A computed redesign of a minibinder against UPF0102 protein BIU90_06635

The target is UPF0102 protein BIU90_06635 from Actinomycetes, possibly one domain of a longer protein. It belongs to a family whose name marks it as uncharacterised. The binder is a small protein of 68 residues built from helices and a short strand. All structures and all outcomes here are computed, not measured, so whether any of these designs really binds is unknown.

Target sequence: MGRAEIGQRGEDIATAWLERHGFTVIDRNWRCARGEVDIVARTAEAIVFVEVKTRTGTSAGHPLEAITRSKLRRLRHLVPAWFTAHPEHGAALIRIDAVAVHLVGSRTVVEHVAAVA

Starting binder sequence: MSETQERGIEALREAFRELGLDLKNFDSDEYFEALAYVLEKYSGGDIIDLSFESLEEREEFKRRIAER

Structure prediction before any mutation:
């Protein structure tokens, strides 16, 4: 399985996980000139922008630690652009979350951390 | 931490012992190996809650595994 396929599988797993845990996923792989948002989801209270990291086996070693302040800052710059493109959500509160998907052999472990930024 | 997280910590400690992993000195790969083991052993049920309200809560969960 190539790197792009691993990332897609991880994102699919994260989407399913979020929906099982009270999120409604409303966008995936949204792009603009400033970058990309992996998942945009909604709870009763907020629009949640989700960064997904997928690792295989021992090669990564630090999935949530790899979500740096610079990546989170870049994600915050994308939020206004998303709302400009989706005016129907205009006054919503926002939150930025992280999901780590760990492919350990044939097994999967999902970690979610709210309010990372 | 939630009651589910507390119960998950005990299951992880048992998994560490069964896998021969060092409770007081483990890396990320060993942590996820133990997590995968617990999730498979208990059919991925409600034994471990891996949804954290903050990064600090996640780090506390990991620290509690090493505590007595």
């Amino acid at each position: 399985m190539g790197r792009a396929e691993i990332g897609q599988r991880g994102e699919d797993i994260a989407t399913a996980w979020l929906e099982r845990h009270g999120f409604t996923v409303i966008d995936r792989n949204w792009r603009c000139a400033r970058g990309e948002v992996d998942i945009v989801a909604r709870t009763a209270e907020a629009i949640v922008f989700v960064e997904v990291k997928t690792r295989t086996g021992t090669s990564a070693g630090h999935p949530l630690e790899a979500i740096t302040r610079s990546k989170l800052r870049r994600l915050r710059h994308l939020v206004p652009a998303w709302f400009t493109a989706h005016p129907e959500h205009g006054a919503a509160l926002i939150r930025i979350d992280a999901v780590a998907v760990h492919l350990v052999g044939s097994r999967t472990v999902v970690e979610h951390v709210a309010a990372v930024a | 931490m939630s009651e589910t997280q507390e119960r998950g910590i005990e299951a992880l400690r048992e998994a560490f012992r069964e896998l021969g992993l060092d409770l007081k000195n483990f890396d990320s790969d060993e942590y996820f190996e133990a997590l995968a083991y617990v999730l498979e052993k208990y059919s991925g049920g409600d034994i471990i809650d891996l949804s954290f309200e903050s990064l600090e809560e996640r780090e506390e969960f990991k620290r509690r595994i090493a505590e007595r």

The site on the target centers on its strand residues H102 to V104 and R107 to A114. Around them lie W17, R20 and H21 on one helix, L64 and E65 on another, and the loop residues G57 to G61 and P63. The surface is mixed: valines give it greasy patches, R20 and R107 carry positive charge, and E65 and E111 carry negative charge.

The starting binder meets this site with three elements. Its second helix places F32 against H102 and E111, L35 and L39 against V109, and A36 against V104, while E40 forms a salt bridge with R107. Its strand runs beside the target's strand, where the backbones of L50 and F52 hydrogen-bond with the target backbone at H112 and, for F52, also at A114. Its third helix brings L55 to V113 and V116, and R58 to E65 and E111. This design is the first parent sequence.

The first variant carries A36F, S51Y and E53L. In the parent sequence, A36 on the second helix touches V104, S51 on the strand sits against W17 and hydrogen-bonds to H112, and E53, in the loop after the strand, only grazes A114. The predicted effect is strongly negative, and the parent sequence is kept. The model finds no dependable placement for this variant, so there are no new contacts to read. One plausible reason is that the bulky Y51 doesn't fit where a small serine did.

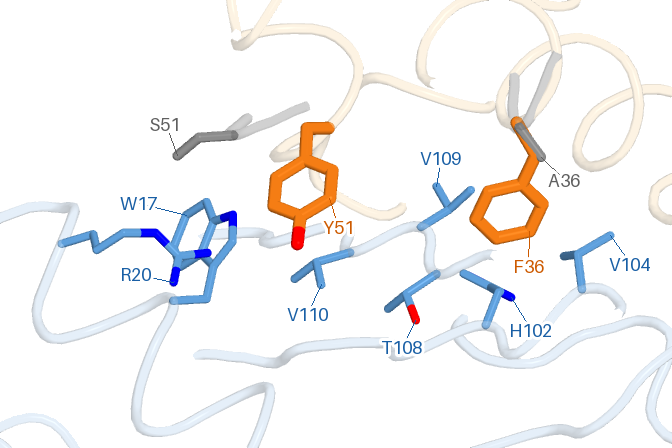
The binder substitutions A36F and S51Y, laid onto the earlier design's pose, with the old side chains in gray, the new ones in orange and target residues including W17, H102, V104 and V109 in blue. Only one of the repeated predictions is pictured each time, with dashes for its possible hydrogen bonds; the text goes by what most predictions agree on, which may be fewer bonds.

The next variant combines E33V, E40Q and R58Y. E33 has no lasting contact with the target. E40 lies along R107 and pairs with its charge, and R58, on the third helix, rests on L64 and forms salt bridges with E65 and E111. Predicted affinity is plainly lower, and the parent sequence doesn't change. Again the pose is too uncertain to give contacts. The likely cost is lost charge pairing, since Q40 and Y58 are both neutral where the target offers charged partners.

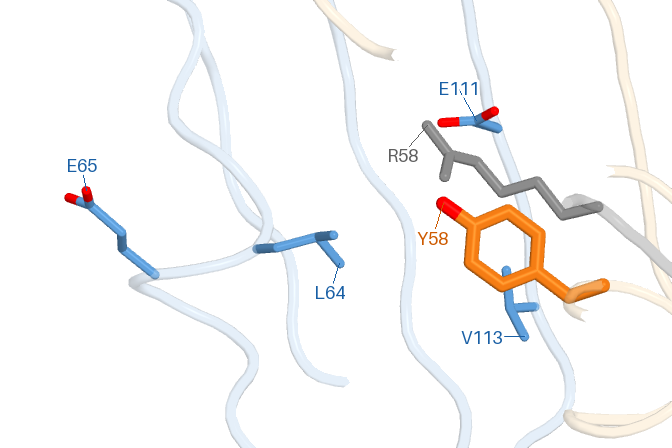
The binder substitution R58Y beside target residues L64, E65, E111 and V113.

L39F and F52L come together in the following variant. L39 touches V109 from the second helix. F52, on the strand, bonds through its backbone to H112 and A114 and lays its side chain on V113. For this pair the predicted effect is negative, and by a wide margin, so the parent sequence carries on unchanged. No trustworthy pose emerges. Both changes swap one greasy side chain for another, and a leucine at 52 could in principle keep the backbone bonds, so the contacts don't explain the size of the loss.

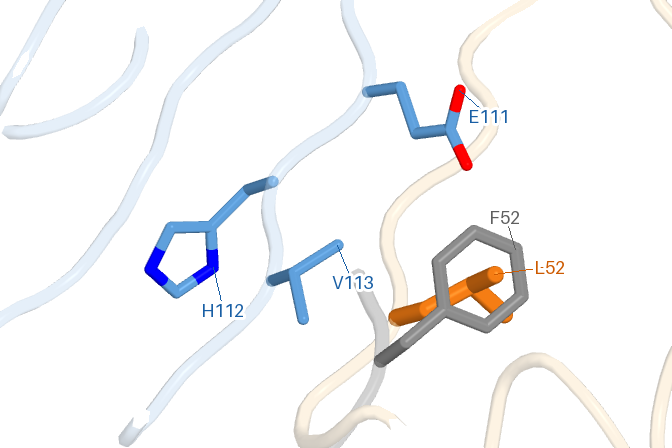
The binder substitution F52L beside target residues E111, H112 and V113.

Another variant brings in F32Y, E33A and L55I. F32 sits against H102 and E111, E33 makes no steady contact, and L55 on the third helix covers V113 and V116. Predicted affinity is about the same, and the parent sequence remains in place. Here the pose is readable. Y32 hydrogen-bonds to H62 and E111 and also reaches P63, H102 and V109. A33 still touches nothing steadily, and I55 keeps V116 but loses V113. The added contacts at 32 may be offset by the loss at 55.

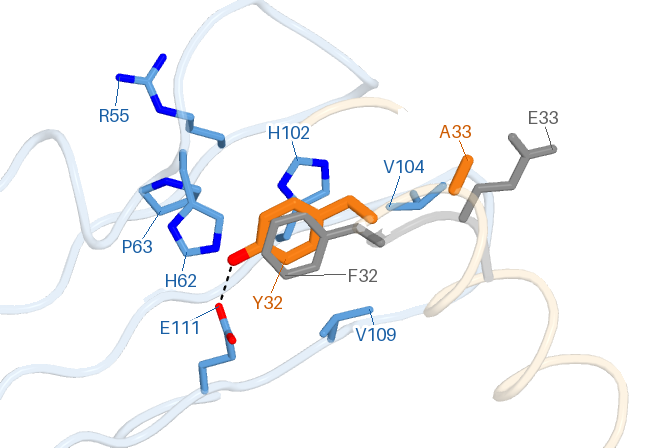
The binder substitutions F32Y and E33A near target residues H62, P63, H102, V109 and E111.

F32W, L35W and A36Y all fall on the second helix. In the parent sequence, F32 touches H102 and E111, L35 touches V109, and A36 touches V104. The predicted effect of the three together is plainly negative, so the parent sequence stands. The model offers no reliable pose. Three larger aromatic rings on one helix face probably crowd the surface, though the variant can't show which of them matters most.

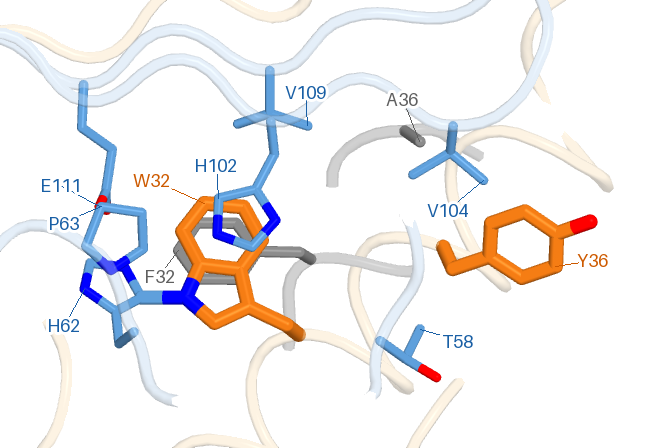
The binder substitutions F32W and A36Y near target residues T58, H62, H102, V104, V109 and E111.

Next come Y31E, E40V and L55A. Y31, on the second helix, lightly brushes E111. E40 holds its salt bridge with R107, and L55 covers V113 and V116. Predicted affinity is much lower, and the parent sequence is retained. The new side chains can't be placed with confidence. Charge is a likely part of the problem: E31 would bring a negative group toward the negative E111, while V40 gives up the pairing with R107.

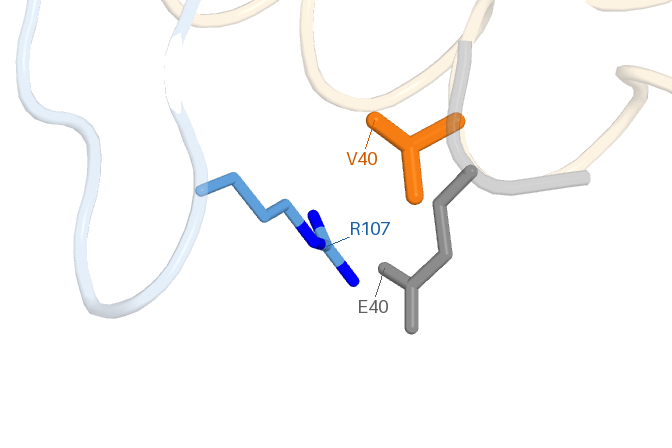
The binder substitution E40V, laid onto the earlier design's pose, beside target residue R107.

The variant with D29E, F52M and L55E touches all three elements. D29, on the second helix, contacts T58. F52 pairs its backbone with H112 and A114 and rests on V113, and L55 lies on V113 and V116. The predicted effect is strongly negative, leaving the parent sequence as it was. No pose can be relied on. E55 probably hurts, because it puts a negative charge against two valines and close to the negative E65.

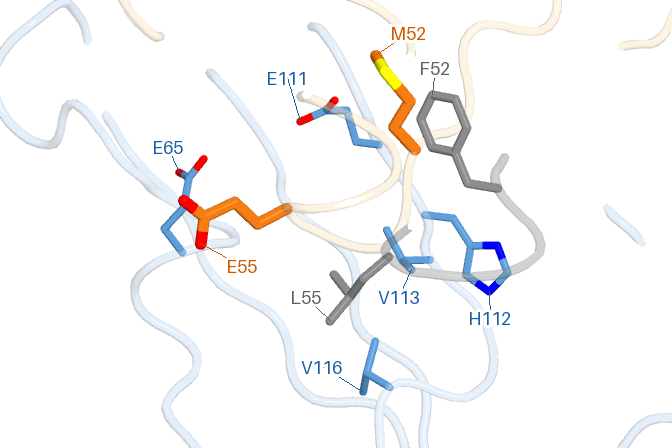
The binder substitutions F52M and L55E, laid onto the earlier design's pose, near target residues E65, E111, H112, V113 and V116.

A36F returns in the next variant, now with D49E and E59R. A36 touches only V104. D49, on the strand, has no steady contact, and E59, on the third helix, sits near E65, which has the same negative charge. Predicted affinity is plainly higher, and this variant becomes the parent sequence. F36 now spreads over H102, V104, R107, T108 and V109. E49 reaches W17 and forms a salt bridge with R20, while R59 has no lasting contact. Elsewhere, F32 gains V109, L39 moves from V109 to R107, and D46 bonds to T108 backbone to backbone. The larger greasy surface at 36 and the new charge pair at 49 both suit their surroundings, but nothing here separates the three substitutions.

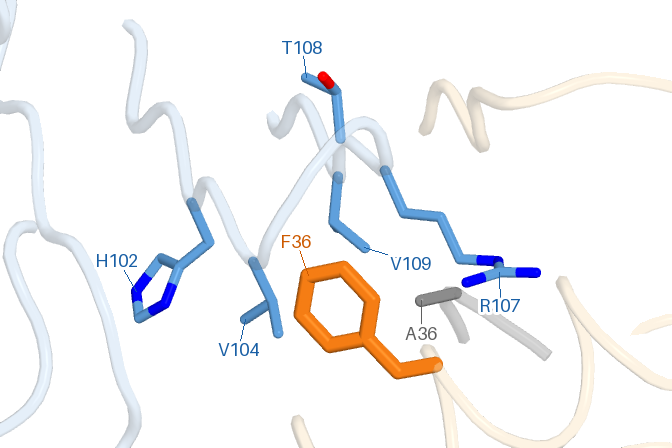
The binder substitution A36F against target residues H102, V104, R107, T108 and V109.

From this new parent sequence, a variant takes Y31H, E49H and R58E. Y31 now hydrogen-bonds to E111, E49 pairs with R20 beside W17, and R58 touches H62 and L64, hydrogen-bonds to H62 and forms a salt bridge with E111. The predicted effect is negative and large, so the parent sequence isn't replaced. The pose is not dependable. E58 is a likely culprit, since it sets a negative charge facing E111 where a positive one had been.

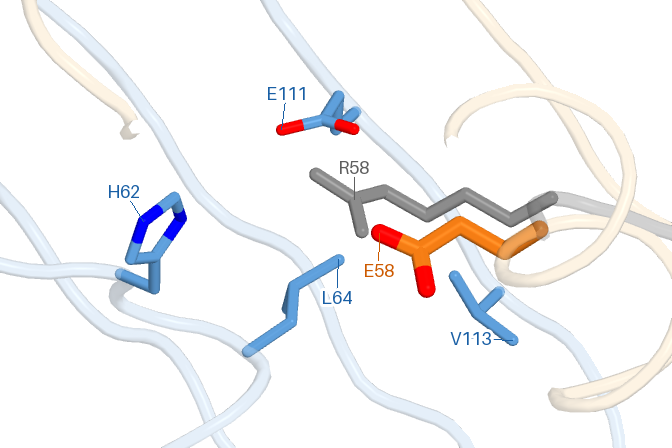
The binder substitution R58E beside target residues H62, L64, E111 and V113.

F32Y, F36A and L39V are tried together on the second helix. F32 touches H62, H102, V109 and E111, F36 covers the broad patch from H102 to V109, and L39 lies on R107. Predicted affinity is plainly lower, and the parent sequence holds. Y32 hydrogen-bonds to H102 and E111 and touches P63, V39 still meets R107, and R58 adds a salt bridge with E65. A36, however, touches only V104. Losing the phenylalanine's broad contact is the likeliest cause, though the other two changes can't be excluded.

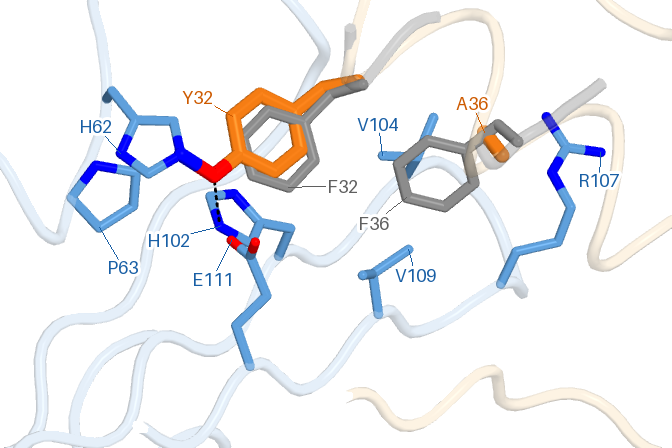
The binder substitutions F32Y and F36A near target residues P63, H102, V104, R107, V109 and E111.

The following variant pairs S28E with F32V. S28, near the start of the second helix, touches H62 and hydrogen-bonds to E65, and F32 lies on H62, H102, V109 and E111. The predicted effect is positive and large, and this variant is now the parent sequence. E28 touches P63, and V32 touches T58 and H102. Nearby, the side chain of D29 reaches S59 and hydrogen-bonds to the backbone of A60, and E33 meets T58. Closer contact with the target's loop may help, but the two substitutions themselves give up several contacts, so the size of the gain isn't explained. Nor can it be divided between them.

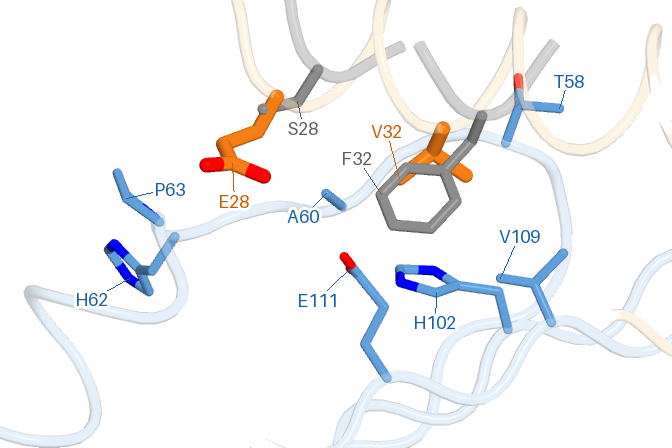
The binder substitutions S28E and F32V near target residues T58, A60, H62, P63, H102, V109 and E111.

E40R, G45A and I47A make up another variant. E40 now makes only slight contact with R107, G45 sits in a loop without steady contact, and I47 on the strand lies against T108. Predicted affinity is plainly lower, and the parent sequence is kept. A47 still meets T108, R40 and A45 come only lightly against R107, and E33 loses T58. R40 may be unfavorable because it brings a positive charge near another one.

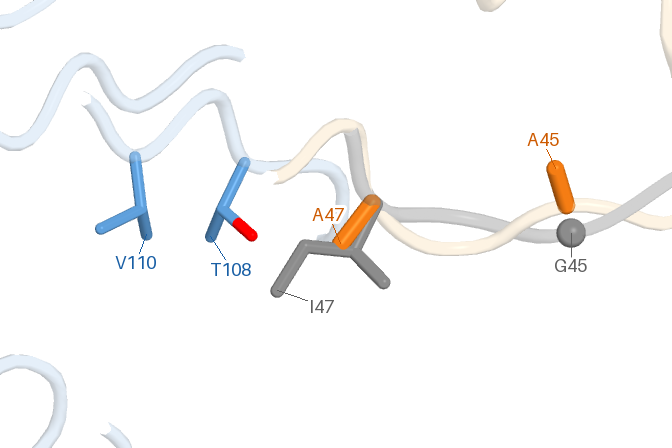
The binder substitutions I47A and G45A near target residues T108 and V110.

D46Y and R58N come next. D46 bonds to T108 through its backbone, and R58 rests on L64 and pairs with E111. The predicted effect is strongly negative, and the parent sequence continues. Y46 keeps the backbone bond, while N58 touches V113 and no longer meets L64 or E111. E33 also loses T58. The lost salt bridge at 58 is a likely contributor, with D46Y an unresolved second possibility.

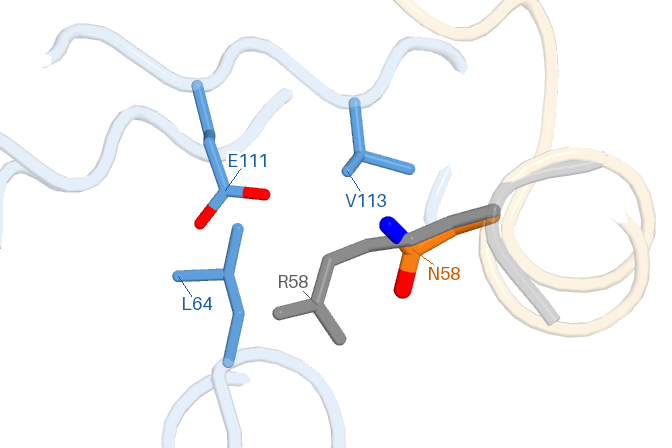
The binder substitution R58N beside target residues L64, E111 and V113.

In the variant with R7K, S43P and I47A, R7 on the first helix and S43 in a loop have no steady contact, and I47 lies against T108. Predicted affinity is essentially unchanged, and the parent sequence stays. K7 and P43 remain away from the target, A47 keeps T108, E49 gains V110, and E33 loses T58. Shortening I47 seems tolerated here, perhaps because the smaller side chain still reaches T108.

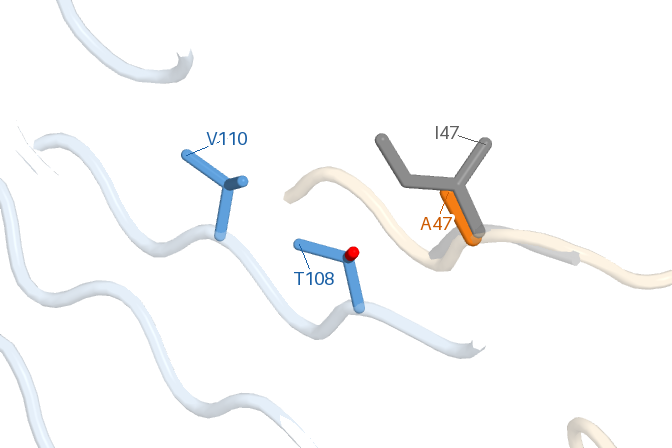
The binder substitution I47A beside target residues T108 and V110.

E28R, Y31N and L55M are combined in the next variant. E28 touches P63, Y31 contacts E111 and hydrogen-bonds to it, and L55 covers E65, V113 and V116. Predicted affinity is much lower, with the parent sequence left in place. The model can't settle the pose. N31 is smaller than tyrosine and has no ring, so it probably covers E111 less well, but the other two changes may share the blame.

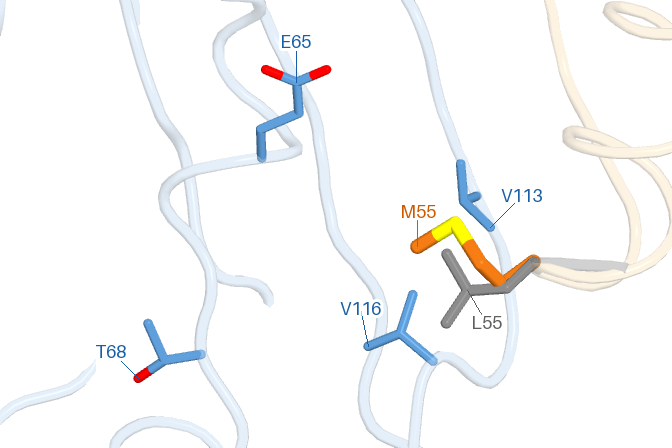
The binder substitution L55M near target residues E65, T68, V113 and V116.

The last variant holds Y31R and R59N. Y31 again meets E111, and R59 now forms a salt bridge with E65. The predicted effect is negative and large, so the parent sequence stands. There is no dependable pose. An arginine at 31 could in principle pair with E111, so charge there doesn't explain the loss. The neutral N59 does give up the pairing with E65, which may be part of it.

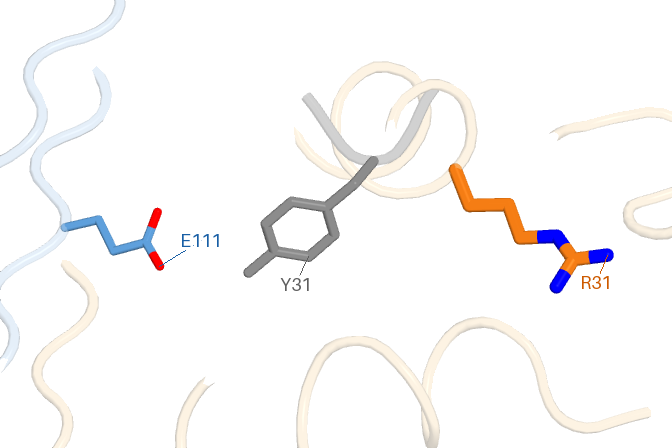
The binder substitution Y31R beside target residue E111.

The best design overall is therefore the parent sequence carrying S28E, F32V, A36F, D49E and E59R, with a predicted affinity far higher than that of the starting binder.

Final binder sequence: MSETQERGIEALREAFRELGLDLKNFDEDEYVEALFYVLEKYSGGDIIELSFESLEERREFKRRIAER

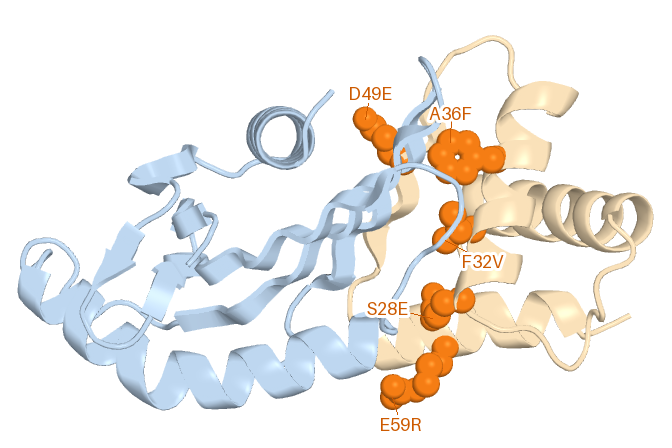
The whole final complex, with the target in pale blue, the binder in pale orange and the side chains that differ from the start shown as orange spheres.

What the predictions favor is a greasy helix face, a paired strand and well-placed charges. On the second helix, a phenylalanine at 36 suits the patch from H102 to V109, provided its neighbors leave it room. Position 32 appears to accept a smaller greasy residue, valine, at least alongside E28, and L35 and L39 add greasy contact. Y31 is best kept, as every variant that changes it does much worse, though always with other changes present. An acidic residue at 40 suits R107, and the neutral or positive replacements all come in losing combinations.

On the strand, the backbone bonds from D46 to F52 line up with the target's T108 to A114. F52 is best left alone, S51 is best kept small, and a glutamate at 49 can pair with R20. Position 47 is more forgiving. On the third helix, L55 should stay greasy: alanine, glutamate and methionine all appear in strongly losing variants, while isoleucine appears in a neutral one. Positions 58 and 59 favor arginine, facing E111 and E65.

The things to avoid are negative charge near E65 and E111, positive charge near R107, and several bulky rings added to the helix at once. Since most substitutions were tried in groups, these are leanings for single positions, not proven rules.